The target was molybdenum cofactor guanylyltransferase from Gammaproteobacteria, and the starting binder was a 70-residue minibinder that met it with two helices.

Target sequence: MRHISDSHLAALPQPLTGVVLAGGRGSRLGGRDKGLLVKDGQAFVAHIVSALTPQVDDCLINANRHIDEYQHFGPVISDELAEFQGPLAGMLAAMRHCRAGWIVTLPCDGIEVADDYVARLARALANSGQPIAVAHDGQRLQPVHALIPCHLQASLEAFLATGDRKIDRWYAAEGFAQADFSDCPEIFRNINTPEQQREFKAE

Starting binder: SSEDIDEDIDEWLELLQMARALRRRMNGTKNSAERAALARELEEVDERAQAAWERVARRRERDEDDDERQ

This is the structural model for those sequences.
Amino acid sequence: MRHISDSHLAALPQPLTGVVLAGGRGSRLGGRDKGLLVKDGQAFVAHIVSALTPQVDDCLINANRHIDEYQHFGPVISDELAEFQGPLAGMLAAMRHCRAGWIVTLPCDGIEVADDYVARLARALANSGQPIAVAHDGQRLQPVHALIPCHLQASLEAFLATGDRKIDRWYAAEGFAQADFSDCPEIFRNINTPEQQREFKAE
Amino acid sequence: SSEDIDEDIDEWLELLQMARALRRRMNGTKNSAERAALARELEEVDERAQAAWERVARRRERDEDDDERQ
Repeated sequence: MRHISDSHLAALPQPLTGVVLAGGRGSRLGGRDKGLLVKDGQAFVAHIVSALTPQVDDCLINANRHIDEYQHFGPVISDELAEFQGPLAGMLAAMRHCRAGWIVTLPCDGIEVADDYVARLARALANSGQPIAVAHDGQRLQPVHALIPCHLQASLEAFLATGDRKIDRWYAAEGFAQADFSDCPEIFRNINTPEQQREFKAE
Repeated sequence: SSEDIDEDIDEWLELLQMARALRRRMNGTKNSAERAALARELEEVDERAQAAWERVARRRERDEDDDERQ
């Protein structure tokens, strides 16, 4: 039996849920959530949701703080494990919520999403036959920018149960393809300091 | 060849986008006859997307086999 025939029902990236990862460590700047910073009159999360919505079936916001504010921009899901922080916790929460199909994830550390974000990730998936596609900015992997099938929920639960939390190790264990985004580095902008915030003119 | 795979991937991606659009219309309609017609269209588009995906997989495996023989 060909391996592809057995996996093709789970390999199609549909239905596809966008997941804006707004929670966890590194999502704050100066006592504020980065997703709620305002650039050009809109919250970062609003910029991201607006650009991602045409590319997905549904869009969710993963947040553990300021839920009432995030709910103005779309449905919010929270991590169930308060002690665990990091992108894998948010990804797991999204997989549990969706139960089937695929998630496409990204942070809200900036405002840019490529118009063909999903298409590039899906192409890398299709070209490689790997179960996961992860963005590469031309210099390094960007692990929070990923296309992941929800049927890997049990694998992710097992990985986290070992106490490991490093996303690159989970990707290595499952297999992943790199999607090339070297031509649009702005989508990986990450505002981490007050000086960067002022230079970006985010309020 | 990578060009043949790219063409099949393009078709597959277009069909996935069509399926997404049909799901949105089904979710937005209150007319049961229209919903049923859209469900039939979606089933056909899903079958075509599955077939395109299988062609991509077969071409990828064939190209890998040819590369190993060279």

The site combined a helix carrying Ala122, Arg123, Ala126 and Asn127, an N-terminal stretch including Leu12, Pro13 and Gln14, and a segment from Thr53 to Asp57. All structures and outcomes described here were computed, and none was measured in an assay. Each step altered the incumbent, meaning the best design up to that point.

Step 1 made A19Y in the binder's first helix, and with it predicted binding weakened sharply. Ala19 had only grazed the target's Gln14, and the tyrosine found no stable partner. The binder's Leu13 gained the target's Ala119, but on the second helix its Val56 and Arg60 slipped off the target's Ala126 and Ser128, respectively. The bulky ring may have disturbed how the binder sat.

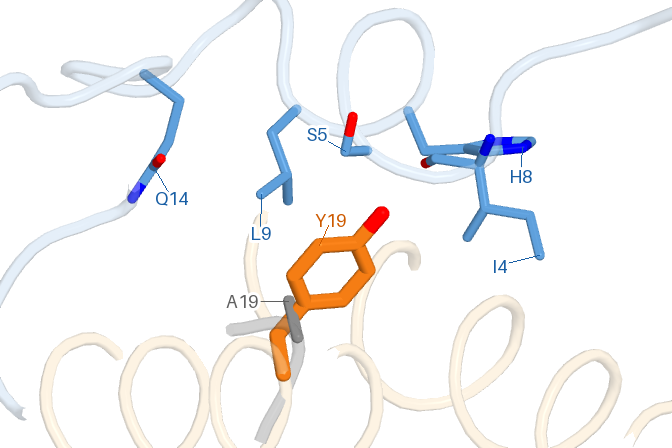
A19Y near the target's His8, Leu9 and Gln14, with the old side chain in gray, the new one in orange and target residues in blue. Throughout, dashed lines are the polar contacts of just the one model drawn; a bond that most other predictions lack is treated as absent in the text.

Step 2 tried R23H, also in the first helix, and the variant's predicted affinity sank below the incumbent's. Arg23 had formed a salt bridge with the target's Asp57, whereas histidine, shorter and mostly uncharged, merely rested against Gln14. The binder's Trp12 and Trp53 also lost the target's Pro13 and Leu12, respectively. Giving up the charge pair was probably part of the cost.

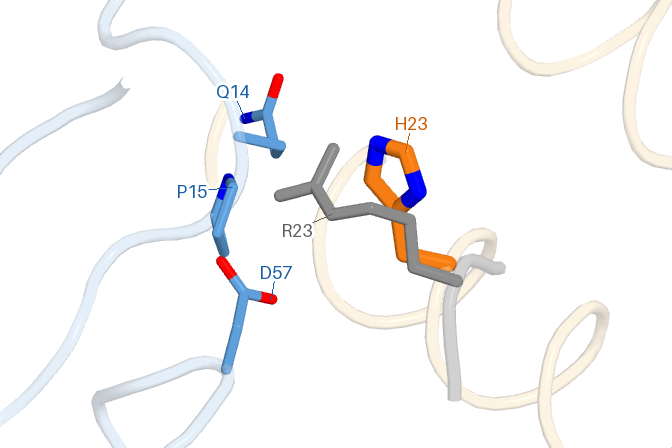
R23H with the target's Gln14, Pro15 and Asp57.

Step 3 tested R23Y, which conferred diminished binding in the model. The tyrosine lay against the target's Arg2, and the salt bridge to Asp57 was gone. An aromatic ring can stack on arginine, but that apparently did not repay the loss.

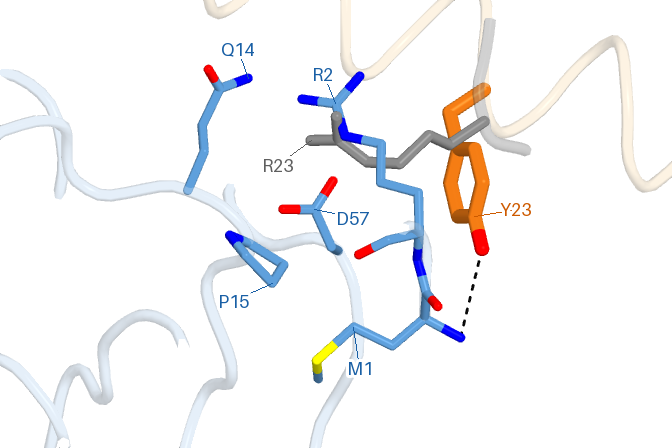
R23Y with the target's Arg2, Gln14 and Asp57.

Step 4 paired D10E with A19H in the first helix, and the variant lost heavily on predicted affinity. Glu10 kept the salt bridge that Asp10 had made with the target's Arg123, while His19 only brushed the target's Gln14 and Asp57. The binder's Ile9 came away from Arg123. Crowding at position 19 would fit step 1, but the longer acid at position 10 could also have been responsible.

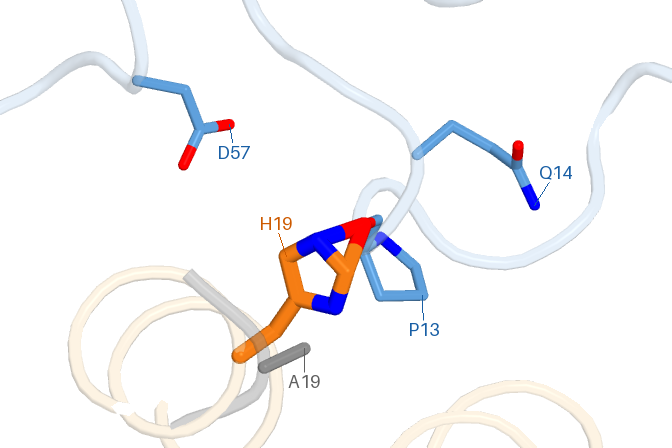
A19H with the target's Pro13, Gln14 and Asp57.

Step 5 introduced I5M near the start of the first helix, and with it predicted binding improved. Methionine touched the target's Asn127 as lightly as isoleucine had, so its own contacts did not explain the gain. Farther along, the binder's Arg23 now packed against the target's Gln14. Methionine is unbranched and suits helices well, which may have helped. This variant became the incumbent.

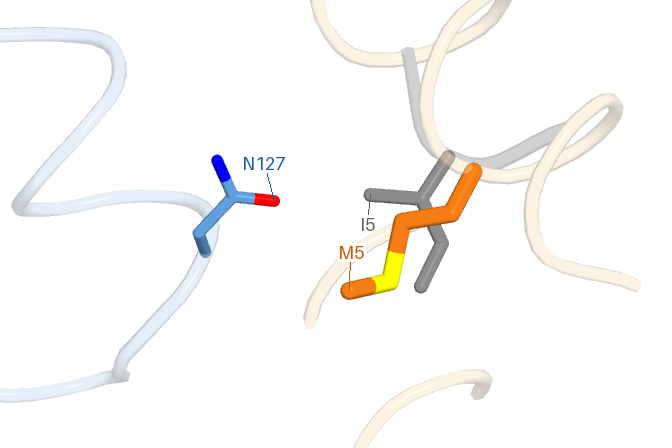
I5M beside the target's Asn127.

Step 6 combined M5V with R60K, and computed affinity fell far below the incumbent's. Val5 still only skimmed the target's Asn127. Arg60, on the second helix, had hydrogen-bonded to the backbone of the target's Ala126 and lain against Ser128 and Gly129. Lysine instead packed on Asn127 and bonded to its backbone. Arginine's broad tip may fit this helix end better, though the effect could not be separated from removing Met5.

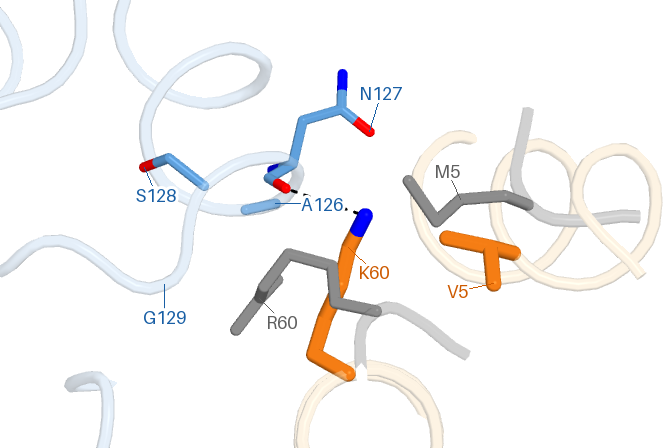
R60K and M5V with the target's Ala126, Asn127, Ser128 and Gly129.

Step 7 made D10T and E54P, which together conferred greatly diminished predicted binding. The variant could not be placed on the target with confidence, so no new contacts could be read. Threonine lacks the charge with which Asp10 had paired with the target's Arg123. Glu54 had scarcely reached the target's His8, but proline tends to break helices and could have distorted the second one. Either substitution might have sufficed.

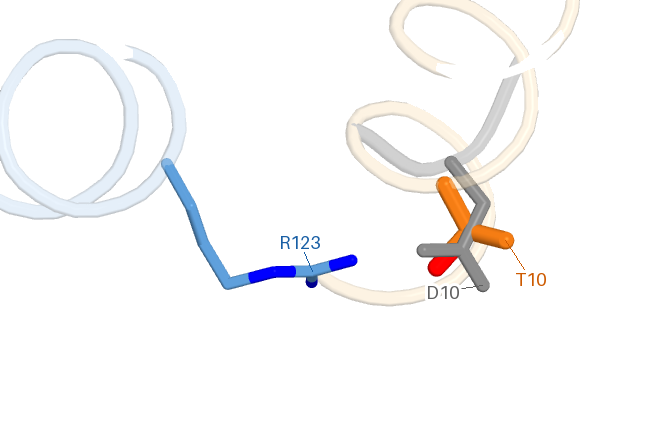
D10T with the target's Arg123.

Step 8 joined D10G to R60I, and the variant lost to the incumbent by a wide margin on modelled affinity. The binder adopted a different pose, with Gly10 faintly contacting the target's Lys39 and Ile60 against its Leu29. Neither new side chain could supply the former salt bridge to Arg123 or hydrogen bond to Ala126. Removing both polar anchors plausibly released the binder from its site.

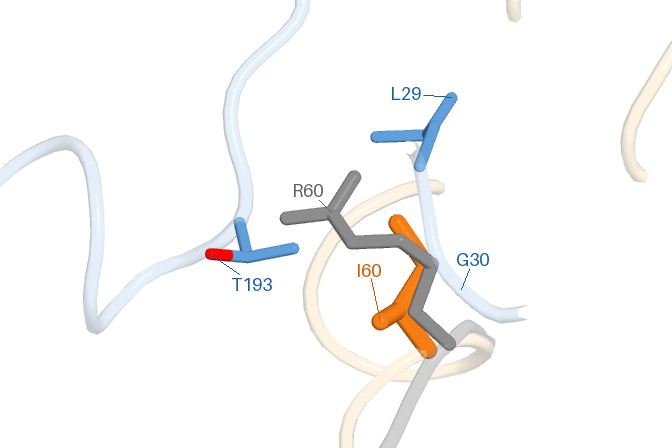
R60I near the target's Leu29, Gly30 and Thr193, with the old binder superimposed on the new pose.

Step 9 tried R23W, and with it predicted binding weakened severely. In the incumbent, Arg23 both hydrogen-bonded to the target's Gln14 and paired with Asp57. Tryptophan did neither and leaned on the target's Met1 and Arg2. The binder's Arg20 also lost Asp57, and its Asp46 lost a hydrogen bond to Gln14, although its Leu13 picked up Arg123. The large ring seemed to disrupt a whole polar network.

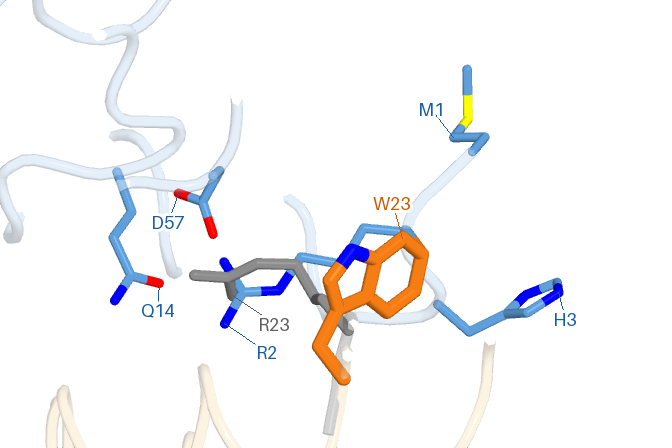
R23W with the target's Met1, Arg2, Gln14 and Asp57.

Step 10 combined I9T with E47Q, and expected affinity dropped far below the incumbent's. The binder's Ile9 had packed against the target's Arg123, Ala126 and Asn127. Threonine kept Arg123 and hydrogen-bonded to Asn127 but left Ala126. Position 47, on the second helix, had no lasting target contact before or after. The binder's Leu13 gained Ala122 and Arg123, while its Arg20 stopped packing on Gln55. A polar group may suit this nonpolar patch poorly, but the charge lost at position 47 could also have mattered.

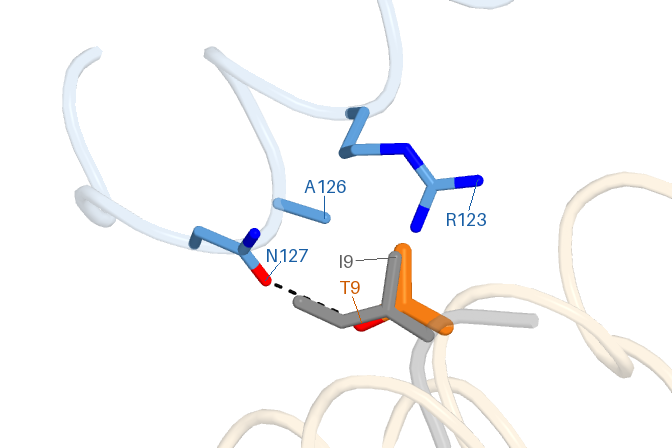
I9T with the target's Arg123, Ala126 and Asn127.

Step 11 made R20M and R24M in the first helix, which conferred much weaker computed binding. Arg20 had hydrogen-bonded to the backbone of the target's Gln55, and Arg24 to that of its Thr53 and Val56. Met20 still packed on Gln55 and Val56 but lost Asp57 and the hydrogen bond, and Met24 held on to nothing. The binder's Asp46 also let go of Gln14. Exposed backbone carbonyls favor hydrogen-bond donors, which methionine's side chain lacks, and this probably explained the pair's cost.

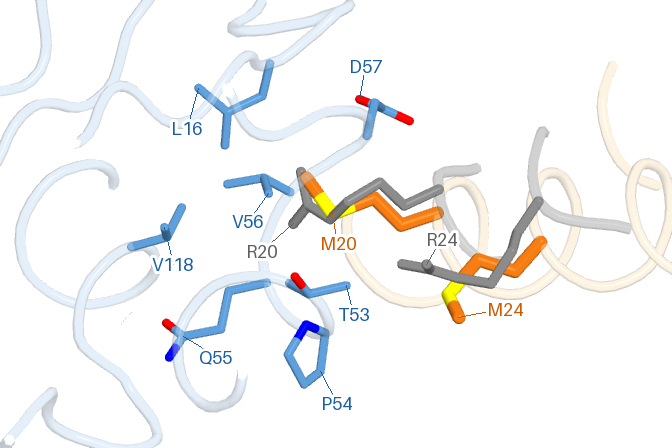
R20M and R24M with the target's Thr53, Gln55, Val56 and Asp57.

Step 12 paired R24K with V56I, and the variant beat the incumbent on predicted affinity. Lys24 preserved the hydrogen bonds to the backbone of the target's Thr53 and Val56 and added packing against Asp57. The binder's Ile56 sat on the target's Ala126 as valine had, with an extra carbon that may have improved the fit. The binder's Leu13 also packed on Arg123. Neither substitution was tested alone, and both were carried forward with Met5 in the new incumbent.

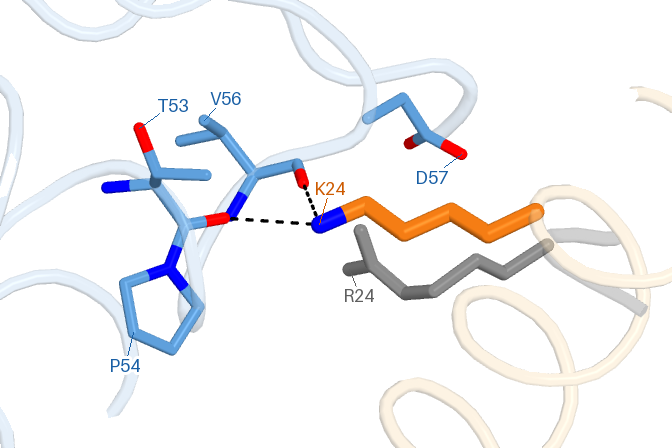
R24K with the target's Thr53, Pro54, Val56 and Asp57.

Step 13 tested R23K, and with it modelled binding weakened. Lysine retained the salt bridge to the target's Asp57 but gave up arginine's hydrogen bond and packing with Gln14. The binder's Asp46 lost Gln14 too, and its Lys24 lost Asp57. Positive charge alone thus seemed insufficient here, perhaps because arginine's forked tip can serve both partners at once.

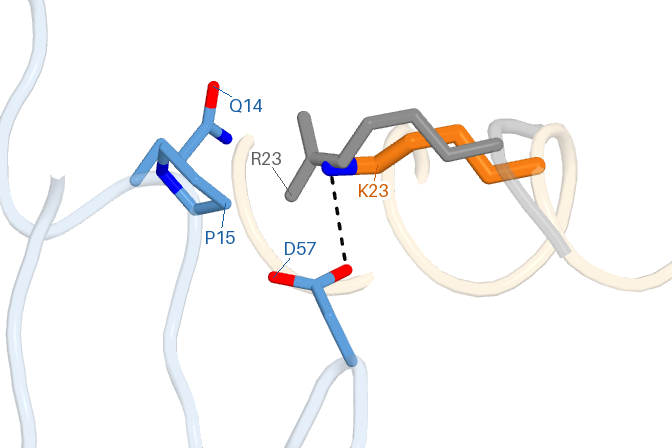
R23K with the target's Gln14, Pro15 and Asp57.

Step 14 made E54I and R60Y in the second helix, and predicted affinity sank below the incumbent's. Glu54 by now packed on the target's Ile4 and Leu9, and isoleucine kept neither. Tyr60 preserved the backbone hydrogen bond to the target's Ala126 and spread from there to Gly129. A salt bridge between the binder's Asp6 and the target's Arg123 disappeared. The broader contact at position 60 apparently did not offset these losses.

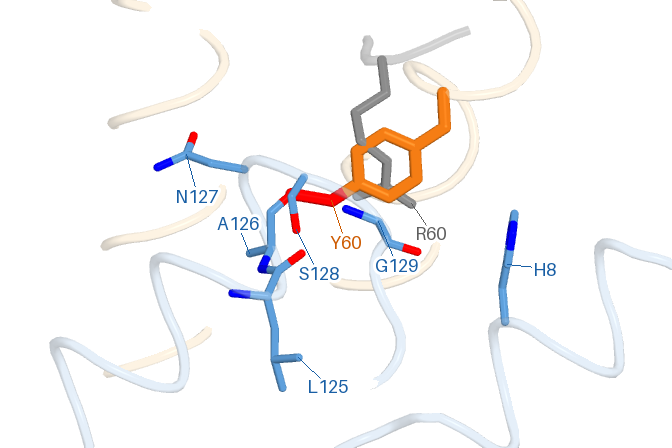
R60Y with the target's Ala126, Asn127, Ser128 and Gly129.

Step 15 combined I9A with W53L, which conferred markedly diminished binding in the prediction. The binder's Ala9 kept only the target's Arg123. Trp53, on the second helix, had spanned the target's Leu9, Leu12 and Ala126, whereas leucine reached Ala11 and Ala126. The pose shifted, giving the binder's Met5, Trp12 and Leu13 new contacts, but its Asp6 lost Arg123 and its Lys24 lost the target's Val56 and Asp57. Shrinking both hydrophobic side chains probably left too little bulk to hold the binder in position.

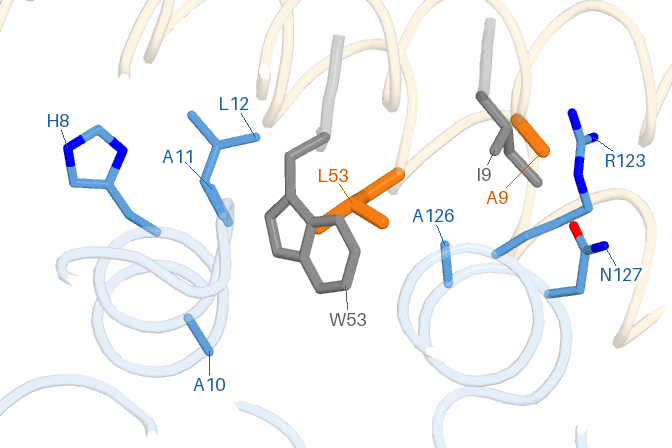
W53L and I9A with the target's Ala11, Leu12, Arg123 and Ala126.

Step 16 tried E54D with I56F, and the variant lost badly on computed affinity. The shorter Asp54 no longer reached the target's Ile4 and Leu9, while Phe56 stayed on the target's Ala126 without finding another partner. Lost reach at position 54 would fit step 14, though the ring may also have been too large.

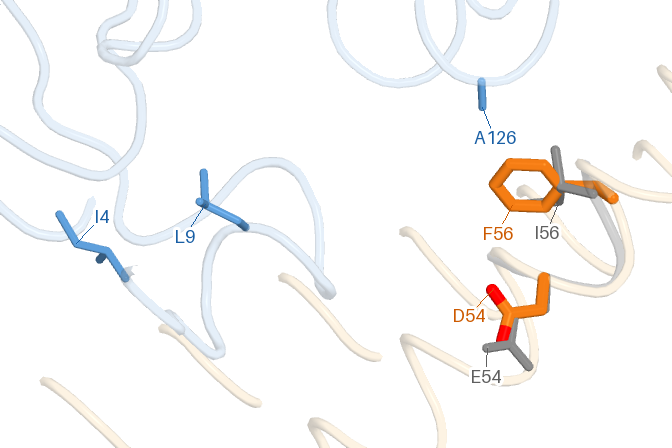
I56F and E54D with the target's Ile4, Leu9 and Ala126.

Step 17 made I9V, and with it predicted binding held roughly steady. Valine kept the target's Arg123 and Ala126 but not Asn127. The binder's Leu13 gained Ala122, while its Asp6 lost the salt bridge to Arg123. Unlike threonine and alanine, valine still covered Ala126, suggesting that this was the important contact. The incumbent stayed in place.

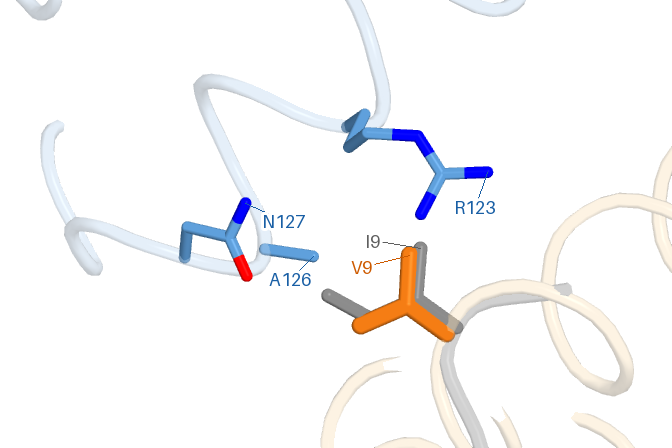
I9V with the target's Arg123, Ala126 and Asn127.

The best design overall came from step 12 and carried I5M, R24K and V56I. It was predicted to bind far better than the starting design, with a confidently modelled interface.

Final binder: SSEDMDEDIDEWLELLQMARALRKRMNGTKNSAERAALARELEEVDERAQAAWERIARRRERDEDDDERQ

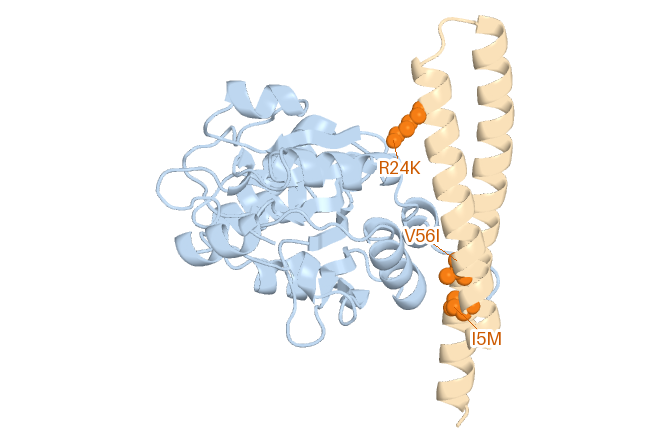
The final complex, with the target in pale blue, the binder in pale orange and side chains that differ from the start as orange spheres.

The predictions favored a hydrophobic center with polar anchors around it. The binder's Ile9, Trp12, Trp53 and Ile56 surrounded the target's Ala126, with the tryptophans extending to Leu12 and the binder's Leu13 and Leu16 packing alongside. Valine served about equally well at position 9. On one flank, the binder's Asp6 and Asp10 paired with the target's Arg123, and its Arg60 bonded to the backbone of Ala126. On the other, the target's Thr53 to Asp57 segment favored long hydrogen-bond donors: arginine at binder position 20 and lysine or arginine at 24. The clearest preference was for arginine at position 23, linking the target's Gln14 and Asp57 with the binder's Asp46 also holding Gln14. Methionine was preferred at position 5, alanine at 19 and glutamate at 54.

The predictions argued against rings at binder positions 19 and 23, and against even lysine at 23. More tentatively, since these changes came in pairs, they disfavored removing the acid at 10 or the donors at 20 and 24, replacing Arg60, putting proline in the second helix, shrinking both Ile9 and Trp53, or placing a polar residue at 9 or a bulky ring at 56.